User: The target is the beta subunit of an aromatic-ring-hydroxylating dioxygenase.

Target sequence: MSNDTLNGFSGPLVQAIEFIWREAELLDRKDYAQWSDLWSEEGIYVVPIAEGDDFEANLNYAFDDARMRALRIERLSAGFSPSAVDAAKTVRSVSRFRLVEAAGDLVEVHSAQILYAYKRGVHTPFVADLEHRIRFTAEGPRLVRKVVRLINAQDALGAIGFLL

Starting minibinder: SRRKLMRDVNHLLSIFLDFTDDSMDKDKAAKKYMFKVISDVKAGKDVSIEDAFNEFSDEYLNKKQYEGAKADYDEILG

The two are predicted to dock like this:
């Protein structure tokens, strides 16, 4: 505690916020290699359609373990996917952070994301509640789970050619 | 099992959305089709993931899209 005020930011919530903002920047820069490095091996990236947490029993836009995240990144990086060939420019803002659970080295943080994708003259919003489960390790924080709950998840969505 | 089948359905949707070429009509078609597939699974109907892949691909993917989607299908679900 004694050195927690050296930079005016301390505690698990502040560290999680810095980590989440770094993730947001990496995604907008399309730095998928560094984004992949943020993840623990057991980490799960989820973009659900249904409410709740029973992701395995429901349809999701994404439900990616480490193997599926690597495959998705490869497709986005290699330009083989039509959605990646003319990639949208994105800027996302993440705010309204709440520390909802802290136990041992794990924290759960909920937040709000406003993302605009720009492609071929069109701005398209992707607005979501986010859930981040983060493990603090000796080597730094790692994502154990990210849930992106789009407010229009159950409507017809346009193409999603980037990571949320 | 039903749990494995649901996971396979989720992976199939992910494959289709990556290869529908940012076309709103094709993305909408993929979701509508996959909602029908998952509804059949939940109703206890016999669902073939391979048939679902072939059926959607034949209608909506051009040759290049199919080749990419097929490679992902074989790696993930095959």
């Amino acid at each position: 505690m004694s050195n927690d005020t050296l930079n005016g930011f301390s505690g698990p919530l502040v560290q999680a916020i810095e980590f989440i903002w770094r993730e947001a920047e990496l995604l907008d820069r399309k730095d998928y290699a560094q984004w992949s490095d943020l993840w623990s091996e057991e980490g799960i990236y989820v973009v659900p359609i249904a409410e709740g947490d029973d992701f395995e029993a429901n349809l999701n836009y994404a439900f990616d373990d480490a193997r599926m995240r690597a495959l998705r990144i490869e497709r986005l990086s290699a330009g083989f996917s039509p959605s990646a060939v003319d990639a949208a420019k994105t800027v996302r803002s993440v705010s309204r952070f709440r520390l909802v659970e802290a136990a041992g080295d794990l924290v759960e943080v909920h937040s709000a994301q406003i993302l605009y994708a720009y492609k071929r003259g069109v701005h398209t919003p992707f607005v979501a509640d986010l859930e981040h489960r983060i493990r603090f390790t000796a080597e730094g924080p790692r994502l154990v789970r990210k849930v992106v709950r789009l407010i229009n998840a159950q409507d017809a969505l346009g193409a999603i050619g980037f990571l949320l | 099992s039903r749990r494995k089948l649901m996971r396979d359905v989720n992976h199939l949707l992910s494959i289709f959305l990556d290869f529908t070429d940012d076309s709103m009509d094709k993305d909408k078609a993929a979701k509508k089709y996959m909602f029908k597939v998952i509804s059949d699974v939940k109703a206890g109907k016999d669902v073939s993931i391979e048939d679902a892949f072939n059926e959607f691909s034949d209608e909506y993917l051009n040759k290049k899209q199919y080749e990419g989607a097929k490679a992902d299908y074989d790696e993930i679900l095959g």

What site does the binder cover?

Model: It lies across a target loop and strand spanning E56 to Y61, a helix bearing M68, L71, R72 and R75, and loops around P82 and A159. The structures and binding outcomes are all predictions, with no measurements behind them.

User: What verdict would you give the binder change D21R?

Model: Neutral; predicted binding is flat. This loop residue trades contact with target P82 for S83 and A159, but brings its positive charge near target K119, which may cancel any gain. The start remains the running best.

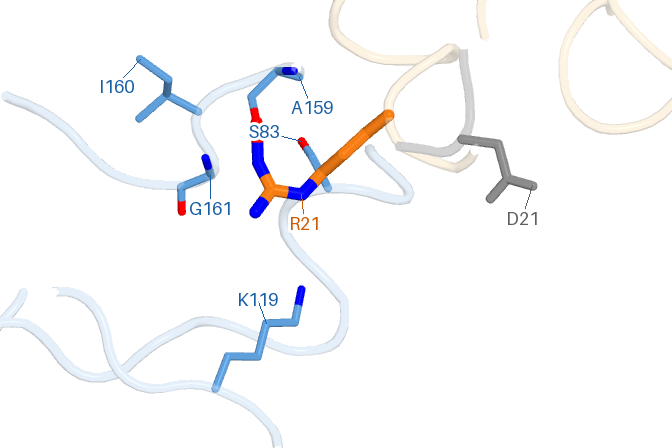
D21R near target S83, K119 and A159, with the old side chain overlaid in gray, the new one in orange and target residues in blue. Dashes in these pictures mark polar contacts in a single prediction; some don't hold up in repeat predictions, and the text doesn't count them.

User: How's binding affected by K31F/I38H?

Model: Hardly at all in the model, so neither is kept. In helix 2, F31 replaces a hydrogen bond to target Y61 with packing against I49 and Y61. H38 still touches target N58 and L59 and adds a hydrogen bond to the A57 backbone, while binder L17 loses target Y61.

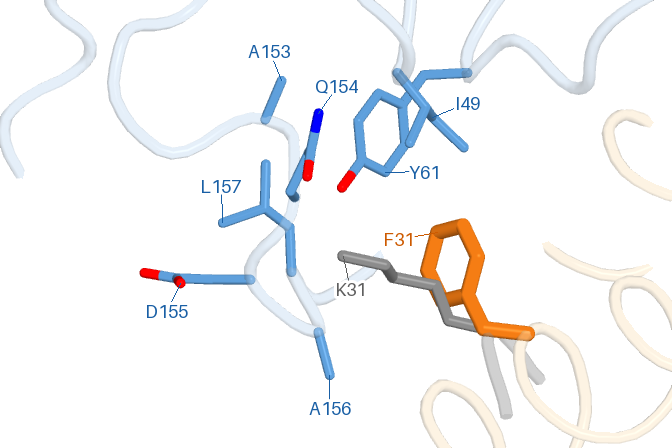
K31F beside target I49 and Y61.

User: Is the effect of K31W on affinity positive, negative, or null?

Model: Negative, as predicted affinity falls, and it is dropped. Tryptophan reaches target I49, L59, Y61 and A156 and bonds to the L157 backbone. However, the hydrogen bond to Y61 goes, as do binder L17's contact with Y61 and binder D18's salt bridge to target R75. The large ring may unsettle its neighbours.

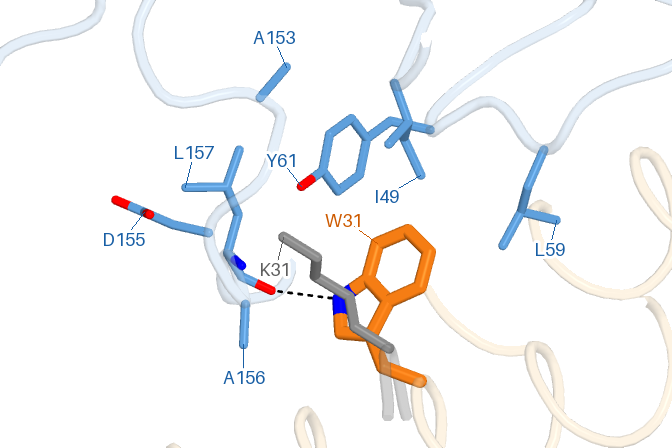
K31W among target I49, L59, Y61 and L157.

User: Does the R7K variant bind less or more avidly than the running best?

Model: About equally, by prediction, so R7 stays. In helix 1, lysine gives up the salt bridge to target E56 and only grazes F63 and D65, while binder M24 gains target A156. That bridge seems dispensable.

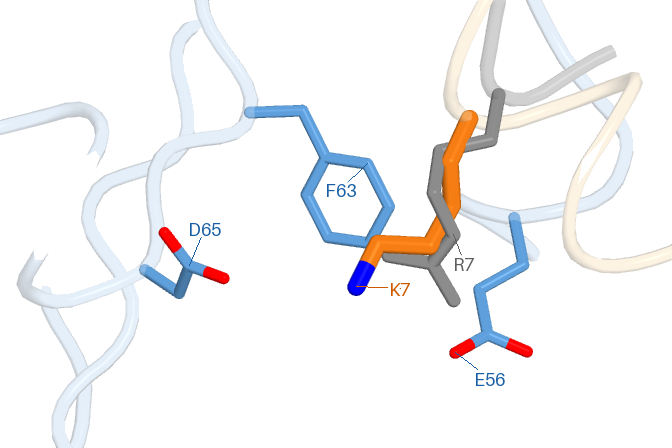
R7K near target E56, F63 and D65.

User: Does D22Y strengthen or weaken the complex?

Model: It does neither in the model and is set aside. The loop exchanges a salt bridge to target K119 for tyrosine packing against A159, and binder D18 loses its bridge to target R75.

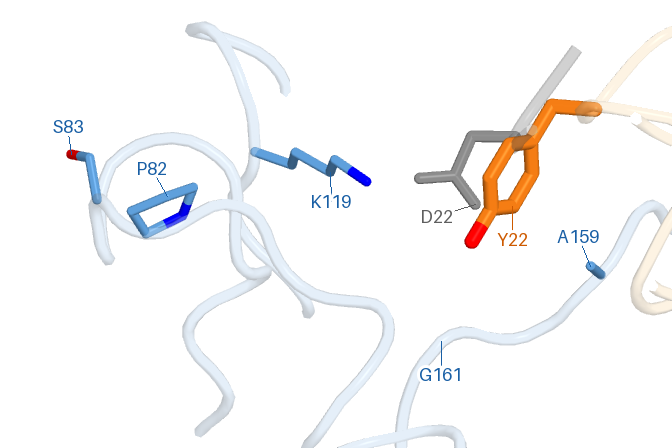
D22Y near target K119 and A159.

User: What is your verdict on N10I/D18K?

Model: Very unfavourable; predicted binding drops sharply, and no reliable binding arrangement emerges. In helix 1, isoleucine cannot make N10's side-chain hydrogen bonds to target N58 and N60. Lysine puts a positive charge where D18 pairs with target R72 and R75. Either could be responsible, and neither is kept.

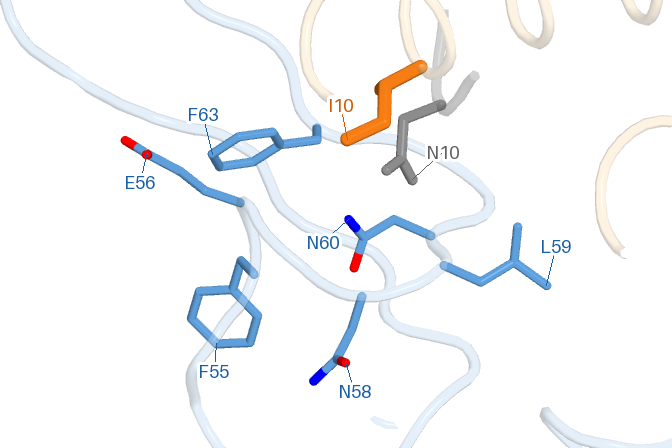
N10I with target N58, L59 and N60.

User: How does D27M affect binding?

Model: Positively, in the prediction, making this the running best. In helix 2, a hydrogen bond to the target A159 backbone gives way to packing against G158. An uncharged, flexible side chain may suit this loop better, even though binder D18 loses its bridge to target R75.

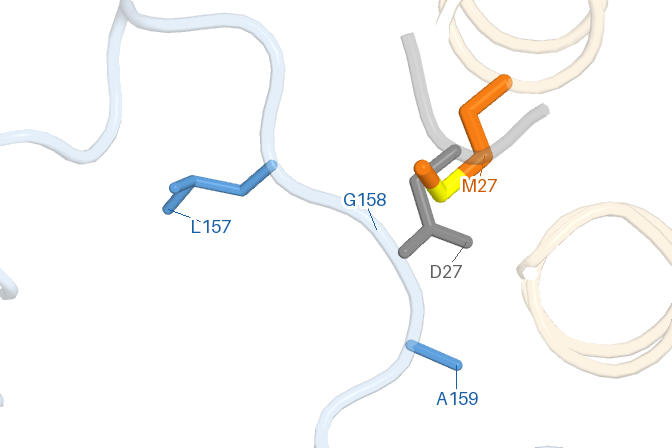
D27M beside target G158 and A159.

User: Is the effect of F19N/I38M positive, negative, or null?

Model: Positive for computed affinity, and both join D27M. Position 19 swaps packing against target P82 for a hydrogen bond to R75, while M38 extends its position's contacts from target N58 and L59 to A57. Binder R3 gains a bridge to target D54, and binder N10 and H11 gain bonds to the target backbone, though binder R3 and M34 lose some packing. Neither change can be credited alone.

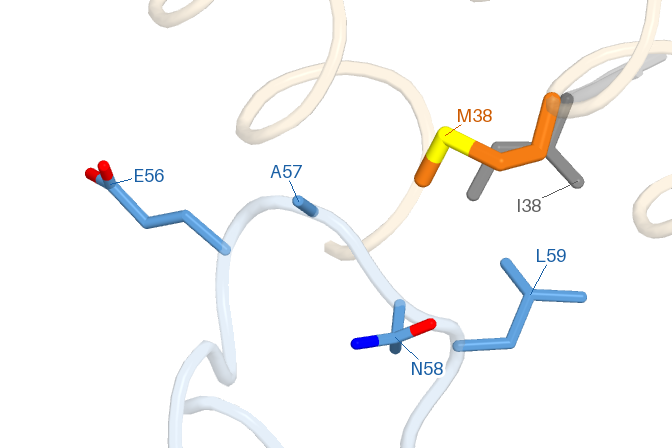
I38M against target A57, N58 and L59.

User: Does the L13N variant bind less or more avidly?

Model: About as avidly, the model suggests, so L13 stays. Asparagine in helix 1 keeps contact with target L59 and adds a hydrogen bond to the N60 backbone. Binder N10 also gains a bond, but contacts lost at binder H11, K31 and F35 may offset this.

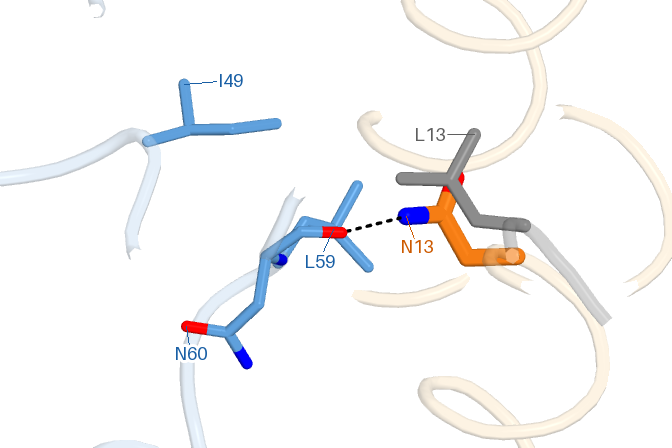
L13N beside target L59 and N60.

User: Does S14P strengthen or weaken the complex?

Model: It greatly weakens the predicted complex and is dropped. Serine only brushes the target here, whereas proline rests against target Y61. But proline lacks the backbone hydrogen a helix needs and may distort helix 1, which would explain binder H11 and N19 losing their bonds to target F63 and R75.

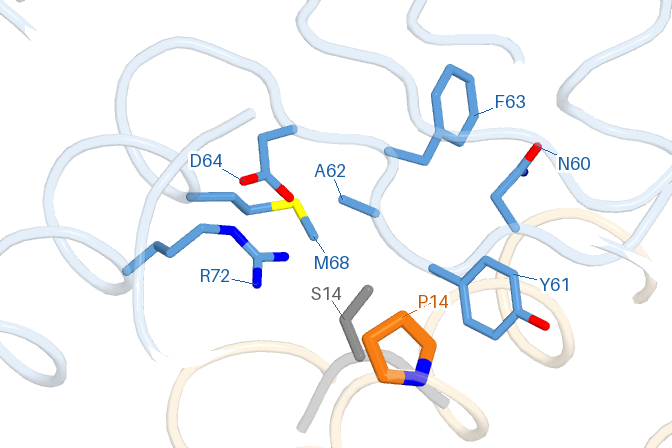
S14P near target Y61, F63 and R72.

User: What verdict does M6F/F35W get?

Model: Strongly unfavourable; expected binding goes far down, so neither stays. Position 6 still touches target A57, and position 35 target L59. Yet binder R3, N10 and H11 lose polar links to target D54, E56 and F63, respectively. Extra bulk at either position may displace helix 1.

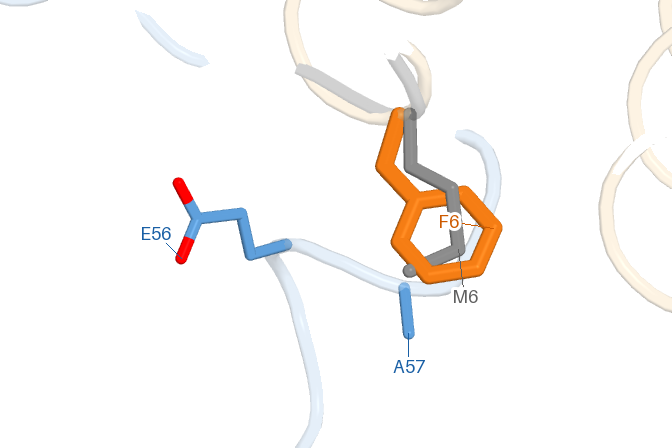
M6F beside target E56 and A57.

User: How's binding affected by D21S/K42G?

Model: Very negatively in the model, and both are discarded. In the running best, D21 hydrogen-bonds to target S81 and S83; serine keeps only a contact with A159. Glycine removes the bonds that K42, in helix 2, makes to target A57 and N58. Two polar anchors go together, so their shares are unclear.

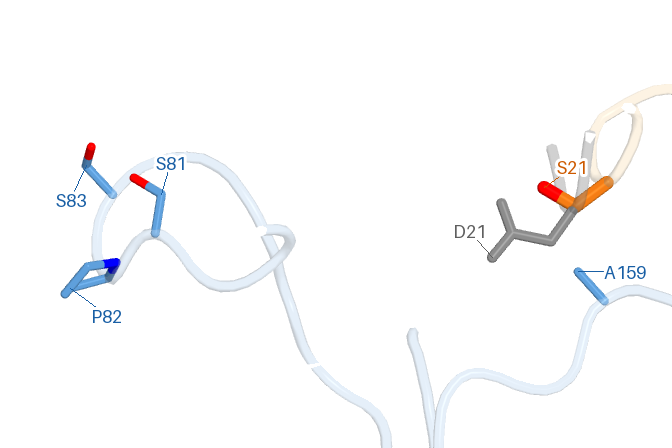
D21S near target S81, S83 and A159.

User: Is D18Q positive, negative, or null for affinity?

Model: Positive by prediction, and it enters the running best. Position 18 gives up a salt bridge to target R72 and lies against R75 instead. A neutral amide may be cheaper to bury than a charge, but the contacts alone don't explain the gain.

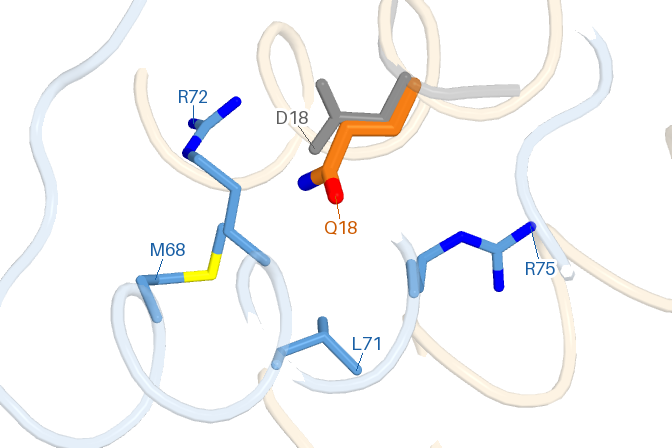
D18Q beside target R72 and R75.

User: Does the D22W variant bind less or more avidly than that?

Model: Less avidly, as computed, so D22 stays. Aspartate has no stable target partner at this stage. Tryptophan reaches target A159, but binder M27 loses both G158 and A159, suggesting that the large ring competes for the same loop.

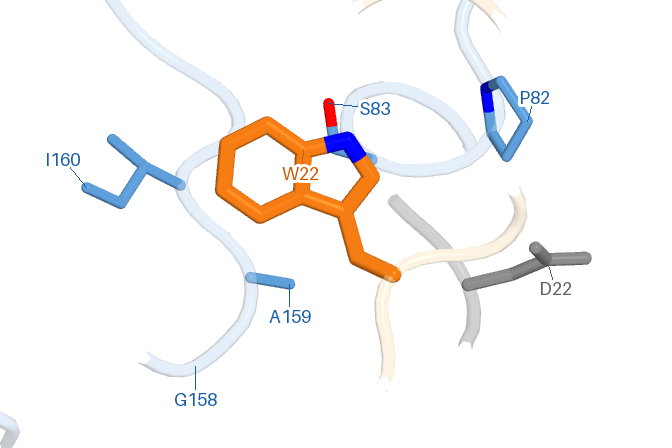
D22W near target G158 and A159.

User: Does L13H/E75K strengthen or weaken the complex?

Model: It strengthens the modelled complex, and both are carried forward. H13 keeps contact with target L59 and bonds to the N60 backbone. In helix 4, K75 turns a like-charge encounter with target E74 into a salt bridge and makes a backbone hydrogen bond with target R67. Binder N10 and K31 lose some contacts. Since L13N makes the same N60 bond without benefit, the charge reversal is a plausible cause, though no variant isolates it.

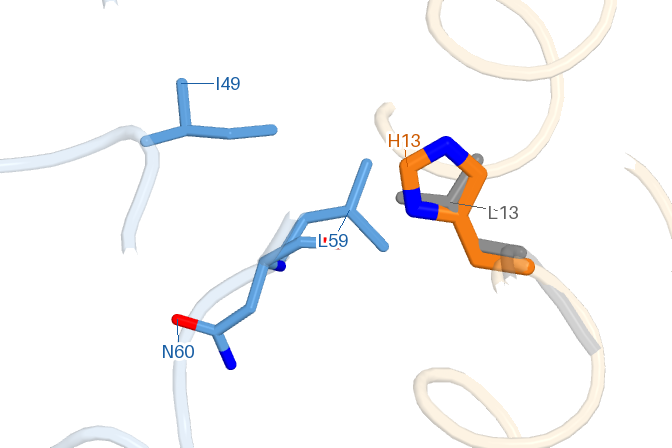
L13H beside target L59 and N60.

User: What verdict would you give K28R/I76V?

Model: Neutral; predicted binding is level, and neither is kept. R28 in helix 2 touches target A156 just as lysine does. The shorter V76 in helix 4 retains target R67 and M68 but loses L71, while binder S14 gains a bond to target R72.

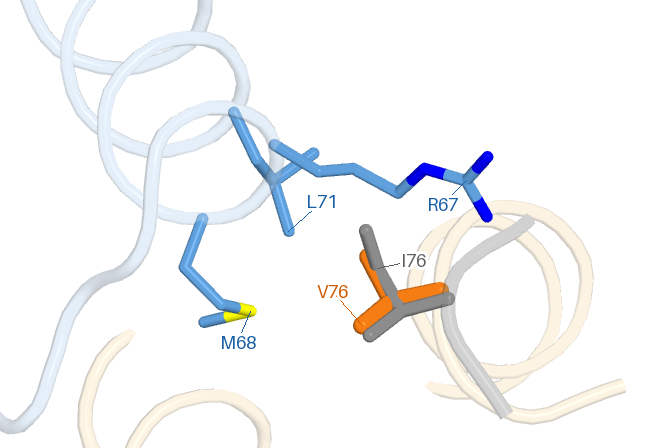
I76V near target R67, M68 and L71.

User: How is binding affected by D72V?

Model: Negatively, in the prediction, so it is dropped. Valine in helix 4 loses the salt bridge to target R75 and scarcely reaches L71. Binder K75's bridge to target E74 and binder H11's bond to target F63 also go, suggesting that the aspartate helps seat the binder.

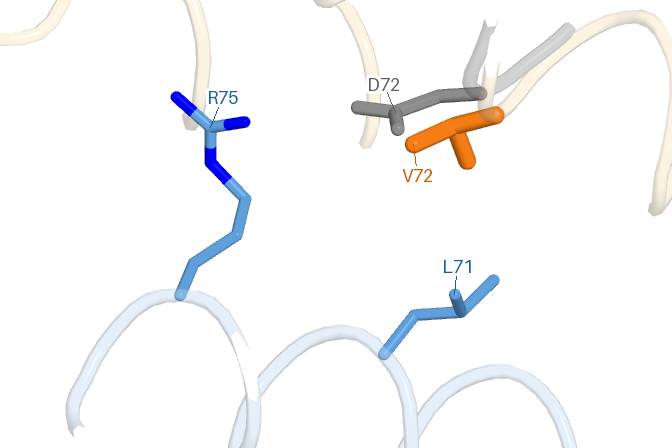
D72V beside target L71 and R75.

User: Which design is best overall?

Model: The one carrying L13H/D18Q/F19N/D27M/I38M/E75K. It is predicted to bind far better than the start, with a confidently modelled interface.

Final sequence: SRRKLMRDVNHLHSIFLQNTDDSMDKMKAAKKYMFKVMSDVKAGKDVSIEDAFNEFSDEYLNKKQYEGAKADYDKILG

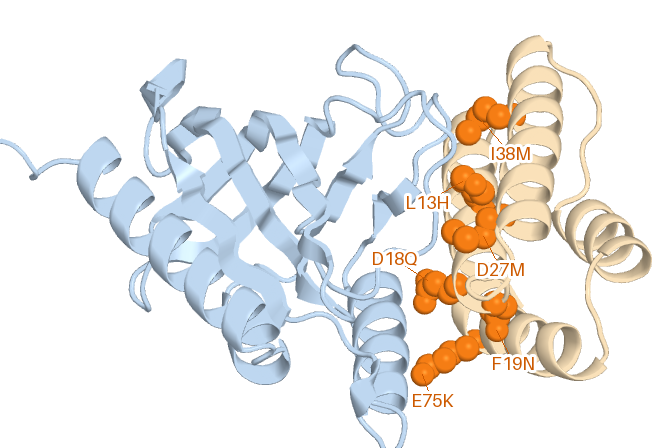
The final complex, with the target pale blue, the binder pale orange and the changed side chains as orange spheres.

User: What does this target want from a binder?

Model: The predictions favor hydrogen bonds to the target backbone between E56 and F63, supplied by binder N10, H11, H13 and K42. Beside these, nonpolar binder L17, M34, F35 and M38 cover the target from A57 to Y61, and methionines at binder 24 and 27 meet the loop around target G158.

Along the target helix, they favor neutral amides at binder 18 and 19 and an acid at 72, all facing target R75, plus a positive residue at binder 75 opposite target E74. Binder 7, 28 and 76 appear to tolerate conservative changes.

They disfavor proline at binder 14, tryptophan at 22 or 31, and valine at 72. Judging only from paired changes, they also argue against enlarging 6 and 35, stripping the polar contacts at 21 and 42, or combining a nonpolar 10 with a positive 18.